Antibody mutations against a Roadblock/LAMTOR2 domain protein

The surface this antibody Fv covers takes in a loop between two strands, the face of a neighbouring helix and the target's N-terminus. The target is a Roadblock/LAMTOR2 domain-containing protein from Actinomycetota, possibly one domain of it. All structures and binding effects here are computed, not measured.

Target sequence: MKQEVEAAFAEMLDISTDIDKAVLFGPAEVLASNMAEDARATAIAQAGELIRLGEARAAEMGAQPFSQLVVETPGGYVFLAREVISDGMAILATGKKGSRVGLVLYDLRTCMRDAREATNPKTPDDQETGEV

Starting design: VH: QVQLVQSGAEVKKPGSSVKVSCKASGGTFSTSAIHWVRQAPGQGLEWMGIINILFSATYYNQRFKGRVTITADESTSTAYMELSSLRSEDTAVYYCARDLEGAEIGSGRLVWGQGTLVTVSS VL: DIVMTQTPLSLSVTPGQPASISCRSSQSLQLSDGFTLLHWYLQKPGQSPQLLIYDVSNRASGVPDRFSGSGSGTDFTLKISRVEAEDVGVYYCMQSYYPPYTFGQGTKLEIK

This is the structural model for those sequences.
């Protein structure tokens, strides 16, 4: 089961060539990563701070819930996407300079959808509603 | 230093519910995760579930068949575990536990509260 | 669910003598990056569990060096080189590889 989640993550990294480093995590665990342990722990803490700030801004605008963000810099991108459900996963990723932002976000969403299907294999019709 | 202080012992009747609180001090509550683990008298440890406050997500052990609900209140730095439809076999010490400050979620490095005895009897 | 099996369930040791506790998991706890999410906890009489060893072999802060952990895959061992009176309690292995987190049955260590 966790091996199938790691396979979905590896496939995302293989297909989405703009992504440099990423970590996929759930409420209770790191599910997959291509980062070293120290870097991954830092990335998760930073993702949490971004989620907390995003939720606060969305609440102030009456636009909850927060689901994703992109930080663009001259040197590249930081992407954060999460599932907006009670046991939701999230991905924090870095993208190369010139990343195709819409494509990267689609790839992150596809990875999370495939990972959820691996942990709940009897709901394939729910896949059709995961449109980005 | 992170400390977890739980609510006091409770005596409950079968069929009722119990809500145990876990107040955190030290560390950063909004970026943490709180686990719940129980221990029946003379028995081992049983993980009940987690609330990841960081991204507002929960995961429950299916052994409890939806009888467990874990919530958190950031304004008071307090997590709660509610167990419904209580049975005599739910008599246990209920612990909250938090991932060690700086440790990633799932590292298994936990700091534990003092435990709350819940007794379910007629 | 991942089943964690400890042996022995009870251990009576003369002070100063070594002790060894085995833990076996029903599946590998090793991630693709090499980390193995197997941990050891000690619950002293009347206390909450305390972390002793994480990731098979790393001692938690403040844990004496007479405690060591080893193993790989599905077979793990906790060793105490010289048992002391303060080591009395119940030892649990725990996996955090995949939820639900699961514990071994516990090994009660007593002083002979």
């Amino acid at each position: 089961m966790k091996q199938e989640v790691e396979a979905a993550f590896a496939e995302m990294l293989d297909i989405s060539t703009d992504i440099d480093k990423a970590v996929l995590f759930g409420p209770a665990e790191v599910l997959a990563s291509n980062m070293a342990e120290d870097a991954r722990a830092t990335a998760i803490a930073q993702a949490g701070e971004l989620i907390r700030l995003g939720e606060a801004r969305a609440a102030e605008m009456g636009a909850q819930p927060f689901s994703q963000l992109v930080v663009e810099t001259p040197g590249g991108y930081v992407f954060l996407a999460r599932e907006v459900i009670s046991d939701g996963m999230a991905i924090l990723a870095t993208g190369k300079k010139g990343s195709r932002v819409g494509l990267v976000l689609y790839d992150l969403r596809t990875c999370m959808r495939d990972a959820r299907e691996a942990t709940n294999p009897k709901t394939p019709d729910d896949q059709e509603t995961g449109e980005v | 230093q992170v400390q977890l202080v739980q609510s006091g012992a409770e005596v409950k009747k079968p069929g009722s519910s119990v809500k145990v609180s876990c107040k955190a001090s030290g560390g950063t509550f909004s970026t943490s995760a709180i686990h719940w683990v129980r221990q029946a008298p003379g028995q081992g440890l049983e993980w009940m579930g987690i609330i990841n406050i960081l991204f507002s997500a929960t995961y429950y052990n299916q052994r409890f068949k939806g009888r467990v609900t874990i919530t958190a209140d950031e304004s008071t730095s307090t997590a709660y575990m509610e167990l419904s439809s209580l049975r005599s076999e739910d008599t246990a010490v209920y612990y909250c536990a938090r991932d060690l400050e700086g440790a990633e979620i799932g590292s298994g490095r936990l700091v534990w509260g003092q435990g709350t005895l819940v007794t379910v009897s007629s | 669910d991942i089943v964690m099996t400890q042996t022995p369930l009870s251990l009576s040791v003369t002070p100063g003598q070594p002790a060894s506790i085995s833990c076996r998991s029903s599946q590998s706890l090793q991630l693709s990056d090499g980390f193995t999410l197997l941990h050891w906890y000690l619950q002293k009489p009347g206390q909450s569990p305390q972390l002793l060893i994480y990731d098979v072999s790393n001692r938690a802060s403040g844990v004496p060096d007479r405690f060591s952990g080893s193993g790989s895959g599905t077979d793990f061992t906790l060793k105490i080189s010289r048992v002391e009176a303060e080591d009395v309690g119940v030892y649990y292995c725990m996996q955090s590889y995949y939820p639900p987190y699961t514990f071994g049955q516990g090994t009660k260590l007593e002083i002979k």

Numbering runs sequentially along each chain. Binder residues are marked VH or VL, and unmarked residues belong to the target. Each candidate is compared with the baseline, the best design so far.

1. Does VL Y97Q leave the target bound more firmly than the baseline does? No, less firmly, by prediction. In CDR-L3, VL Tyr97 rests against Lys2 and hydrogen-bonds to it through the backbone. The glutamine variant cannot be placed reliably, so blaming the lost ring is only an inference.

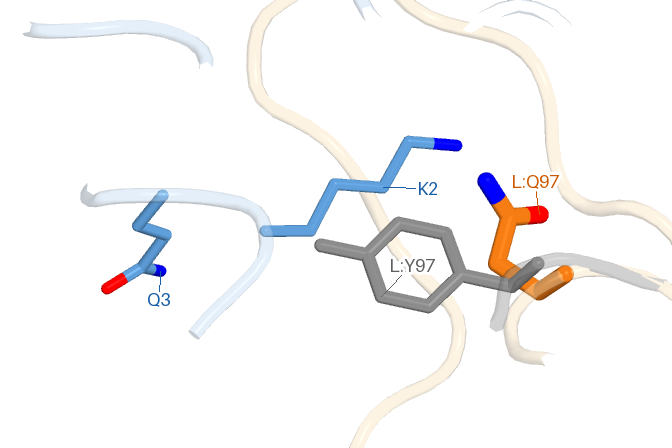
VL Y97Q is shown near Lys2 and Gln3, with the old side chain gray, the new one orange and target residues blue. Here and below, any dashes link polar atoms that lie close in one sampled model; the text follows the consensus of the predictions, so the two can differ.

2. How would predicted binding shift if the binder took on VL P99A? It would strengthen greatly. VL Pro99 in CDR-L3 leans on Glu29, whereas alanine makes a backbone hydrogen bond to it. Proline lacks an amide hydrogen, and supplying one plausibly outweighs the loss of contact between VL Leu31 and Lys2. This candidate becomes the baseline.

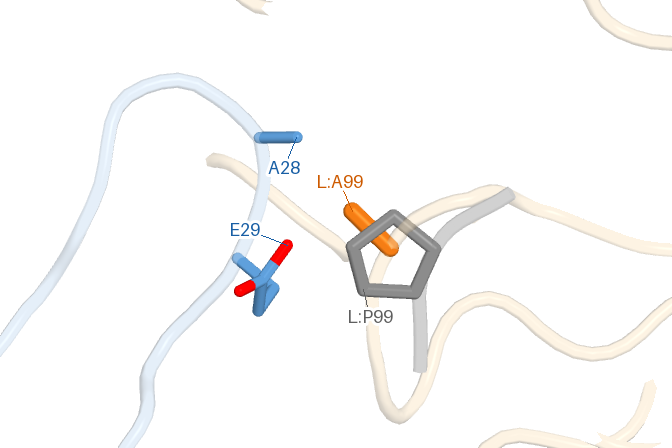
VL P99A is shown with Ala28 and Glu29.

3. Briefly, what is VL Y97E expected to do to binding? Impair it severely. Glutamate trades tyrosine's packing and backbone hydrogen bond for a salt bridge with Lys2. VL Leu31 regains Lys2 and VL Ser32 hydrogen-bonds to Glu6, but VL Tyr98 loses target Leu31. A ring along this lysine seems worth more than an opposite charge.

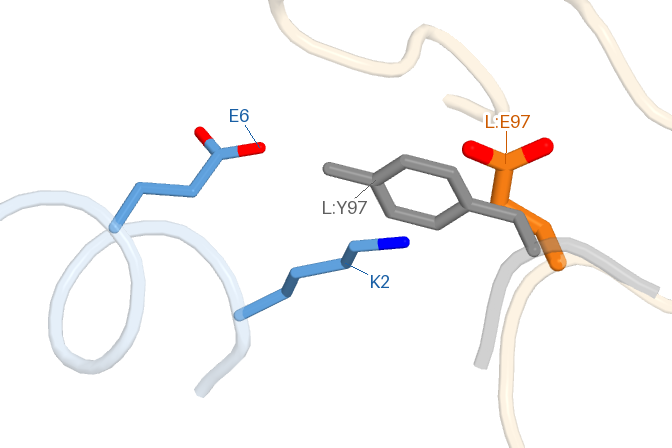
VL Y97E appears beside Lys2 and Glu6.

4. Does VH G106R push the computed affinity up or down? Far down. VH Gly106 in CDR-H3 bonds backbone to backbone with Ala28, and the arginine variant has no dependable placement. So close an approach probably leaves little room for a long side chain.

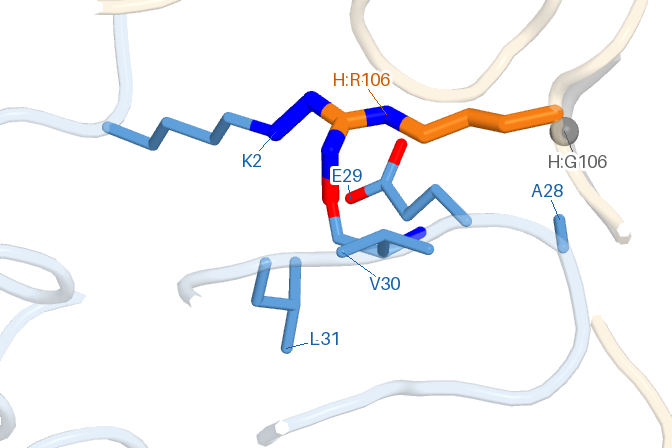
VH G106R is drawn with Lys2 and target residues Ala28 to Leu31.

5. Is the VH I53Y variant a weaker or stronger partner for the target? Weaker, as modelled. Both side chains at this CDR-H2 position only graze Arg52. VH Glu104 now sits near the similarly charged Glu37, but the local contacts do not explain the loss.

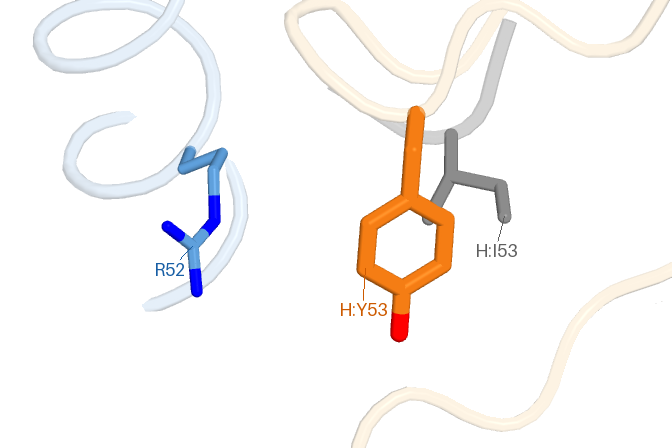
VH I53Y is shown with Arg52.

6. With VH T58A, is the target predicted to be held more firmly? No, less firmly. Either residue at this CDR-H2 position pairs its backbone with that of Ser86, so the contacts offer no explanation. Threonine's branched side chain may help hold the backbone extended.

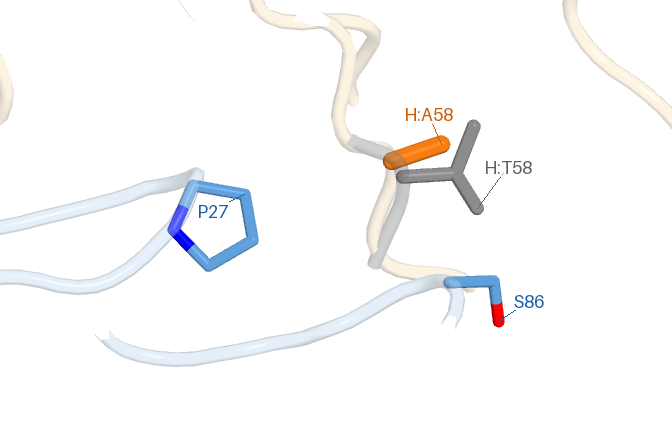
VH T58A appears with Pro27 and Ser86.

7. How would binding shift with VH I105F? It is expected to weaken. VH Ile105 in CDR-H3 lies against Pro27, Ala28 and Glu29, and phenylalanine adds Phe25 and Ile44. However, VH Gly106 loses its hydrogen bond to Ala28, and VH Glu104 leaves Val30. The ring seems to gain its reach by displacing its neighbours.

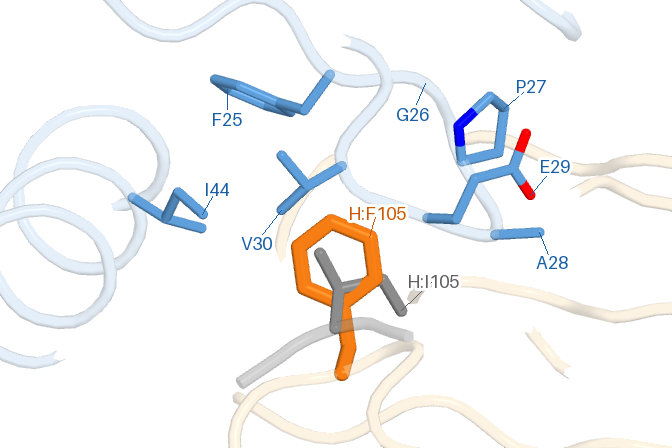
VH I105F is drawn with Phe25 to Val30 and Ile44.

8. In short, what does VH A57L do to modelled binding? It impairs it greatly. Alanine and leucine both touch Pro27 from CDR-H2, so the contacts leave the drop unexplained. The space beside the proline may be too tight for leucine.

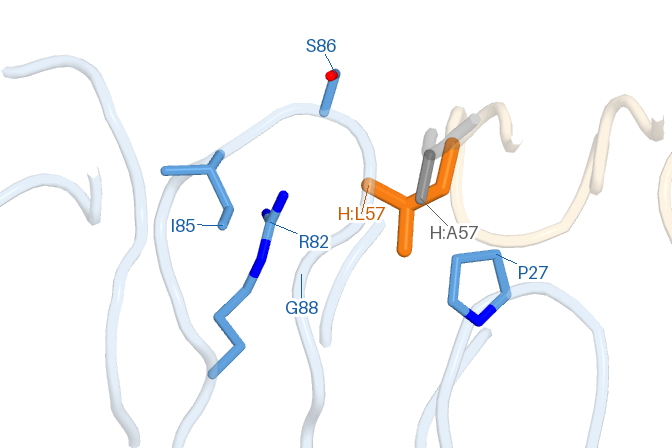
VH A57L is shown with Pro27, Arg82, Ile85, Ser86 and Gly88.

9. Does VH F55L move predicted affinity up or down? Neither direction, it seems. VH Phe55 in CDR-H2 meets Phe25, Ile44 and Gly48, while leucine keeps only Phe25. Hydrophobic contact with that residue may be what counts most. The baseline keeps phenylalanine.

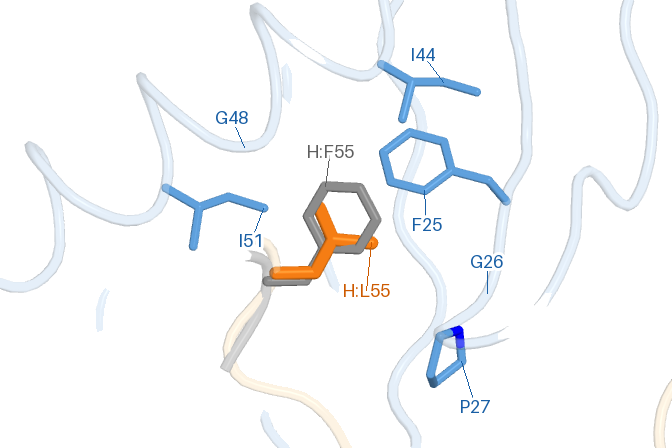
VH F55L appears with Phe25, Pro27, Ile44, Gly48 and Ile51.

10. Is the VH S30Q variant computed to be a weaker or stronger partner? Apparently neither. Serine and glutamine alike just brush Arg52 from CDR-H1, which suggests that this side chain contributes little. Serine stays.

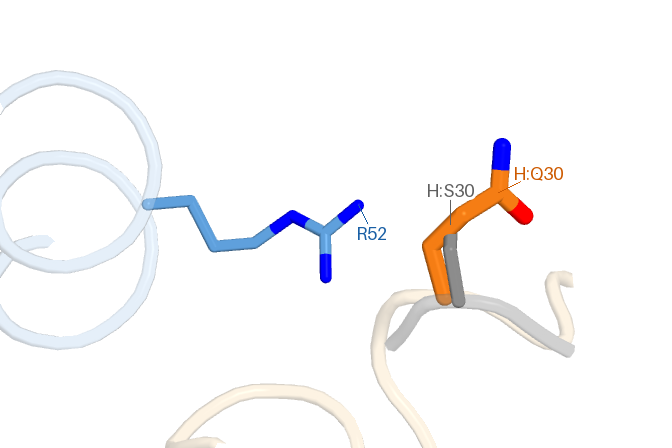
VH S30Q is drawn beside Arg52.

11. Does VL F35K leave the target more firmly bound? Yes, more firmly, by prediction. VL Phe35 in CDR-L1 presses against Glu37, whereas lysine forms a salt bridge with it. Like charges also draw close: the lysine with Arg40, and VH Glu104 with Glu37. Removing a bulky ring from this charged patch may matter at least as much as adding a charge. The mutation joins the baseline.

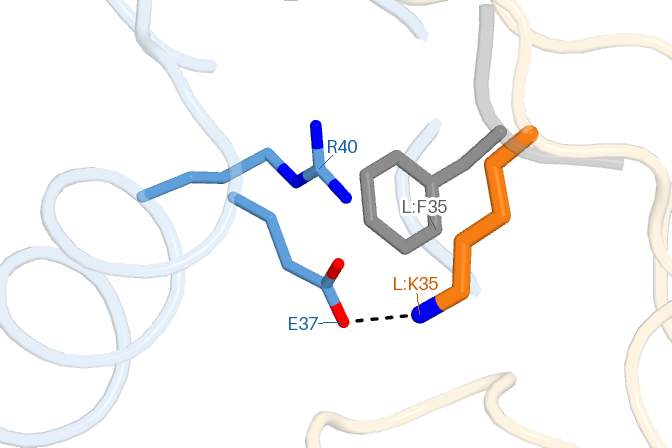
VL F35K is shown with Glu37 and Arg40.

12. How would computed binding shift if the binder took on VL D33E? It would probably not shift. Both acids form a salt bridge from CDR-L1 to Arg40, which may be why they are interchangeable. Neither this residue nor VH Glu104 now lies close to Glu37, but that brings no evident benefit, and aspartate stays.

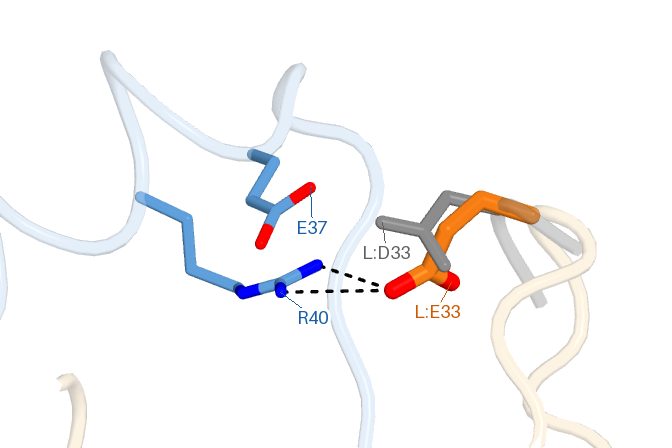
VL D33E appears with Glu37 and Arg40.

13. Briefly, what is VH L54F expected to do to binding? Improve it. VH Leu54 in CDR-H2 reaches only Gly48, while phenylalanine spreads over Ala45, Gly48, Glu49 and Arg52. The small alanine and glycine likely leave a flat stretch of helix that suits a ring. VH Thr58 also gains a backbone hydrogen bond with Asp87, and VH Glu104 meets Ile44. The mutation is carried forward.

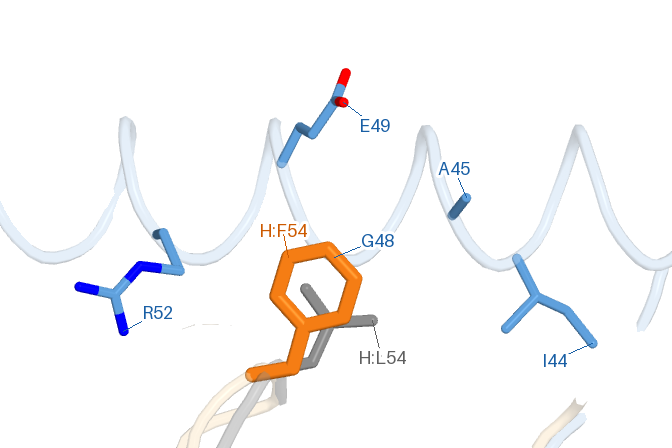
VH L54F is drawn with Ile44, Ala45, Gly48, Glu49 and Arg52.

14. Does VL Y101S push modelled affinity up or down? Sharply down. VL Tyr101 in CDR-L3 touches Ala28 and hydrogen-bonds to its backbone. Serine, presumably too short, makes no lasting contact. The contacts of VH Thr58 with Asp87 and VH Glu104 with Ile44 vanish too, and separating VL Asp33 from Glu37 does not compensate.

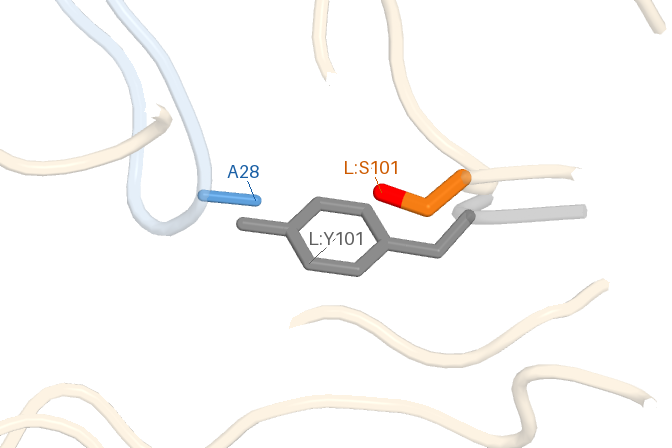
VL Y101S is shown beside Ala28.

15. Is the VL K35I variant a weaker or stronger partner? Neither, the prediction suggests. Isoleucine replaces the salt bridge to Glu37 with simple packing. Meanwhile VH Glu104 settles against Arg40, and VH Thr58 loses Asp87. A positive charge therefore seems optional here, though the baseline keeps lysine.

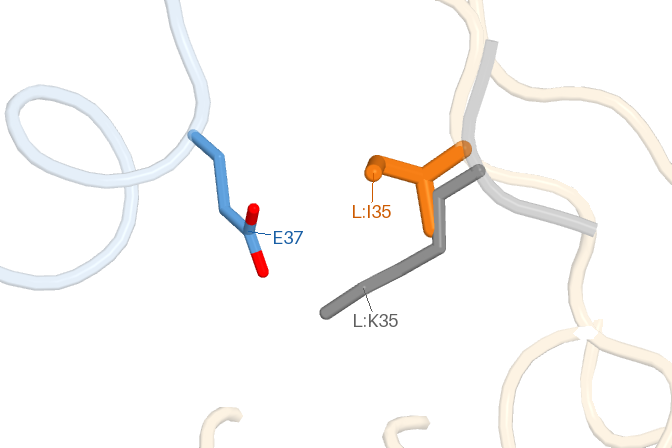
VL K35I appears beside Glu37.

16. With VL Y98L, is the target predicted to be held more firmly? No, less firmly. VL Tyr98 in CDR-L3 spans target Met1, Lys2 and Leu31, but leucine retains only Lys2. Bridging the N-terminus and the nearby strand probably takes a broader side chain.

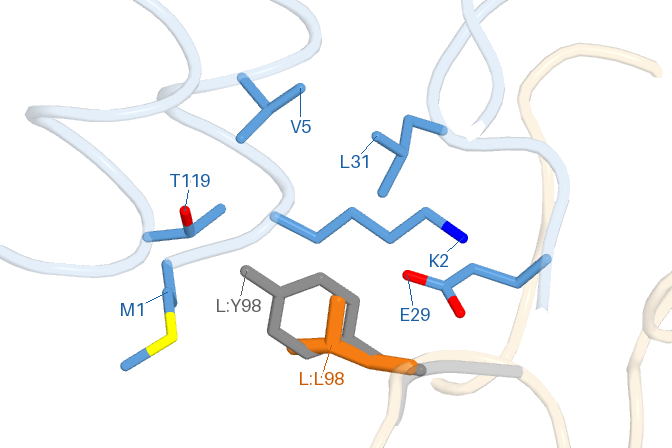
VL Y98L is drawn with target Met1, Lys2, Val5, Glu29, Leu31 and Thr119.

17. How would binding shift with VH E104D? It is expected to stay about the same. VH Glu104 in CDR-H3 forms a salt bridge with Arg40 and touches Ile44. The shorter aspartate gives up both and meets Ala41 instead, so this salt bridge appears dispensable. Glutamate stays.

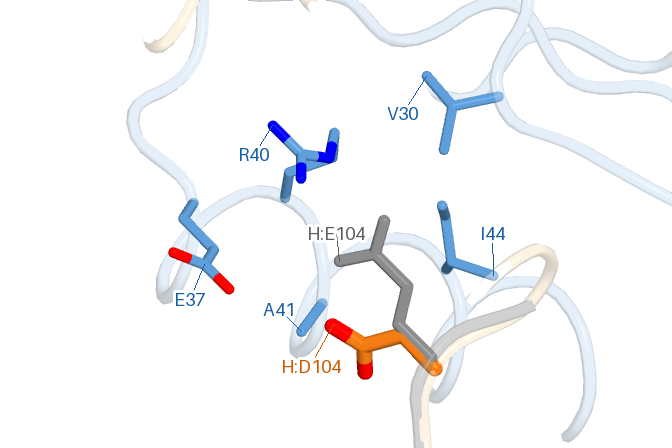
VH E104D is shown with Val30, Glu37, Arg40, Ala41 and Ile44.

The best design carries VH L54F + VL F35K + VL P99A. It is predicted to bind far better than the starting design, and its interface is modelled with confidence.

Final design: VH: QVQLVQSGAEVKKPGSSVKVSCKASGGTFSTSAIHWVRQAPGQGLEWMGIINIFFSATYYNQRFKGRVTITADESTSTAYMELSSLRSEDTAVYYCARDLEGAEIGSGRLVWGQGTLVTVSS VL: DIVMTQTPLSLSVTPGQPASISCRSSQSLQLSDGKTLLHWYLQKPGQSPQLLIYDVSNRASGVPDRFSGSGSGTDFTLKISRVEAEDVGVYYCMQSYYAPYTFGQGTKLEIK

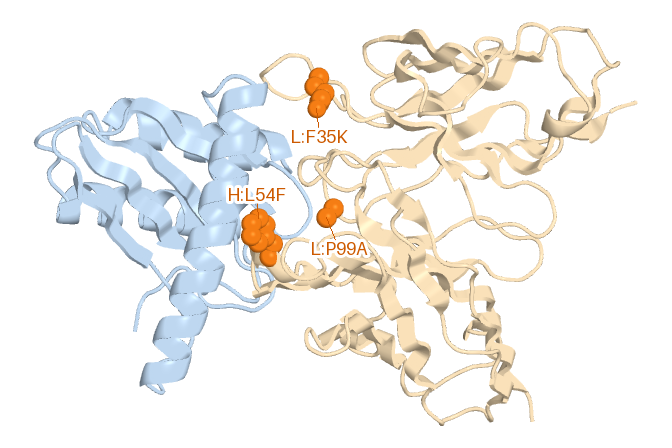
The whole final complex shows the target in pale blue, the binder in pale orange and side chains that differ from the start as orange spheres.

The predictions favor a binder that grips the target's Pro27 to Glu29 loop through hydrogen bonds involving the backbone. That means glycine at VH 106, a free backbone amide at VL 99 and tyrosine at VL 101, with a small alanine at VH 57 alongside. They also favor aromatic rings at VH 54, over the helix around Gly48, and at VL 97 and VL 98, against the N-terminus. Isoleucine at VH 53 and threonine at VH 58 are preferred for less clear reasons.

There is more freedom elsewhere: phenylalanine or leucine at VH 55, serine or glutamine at VH 30, either acid at VL 33 and VH 104, and lysine or isoleucine at VL 35. The predictions argue against added bulk at VH 57, VH 105 and VH 106, proline at VL 99, phenylalanine at VL 35, and trading the CDR-L3 tyrosines for smaller or charged side chains.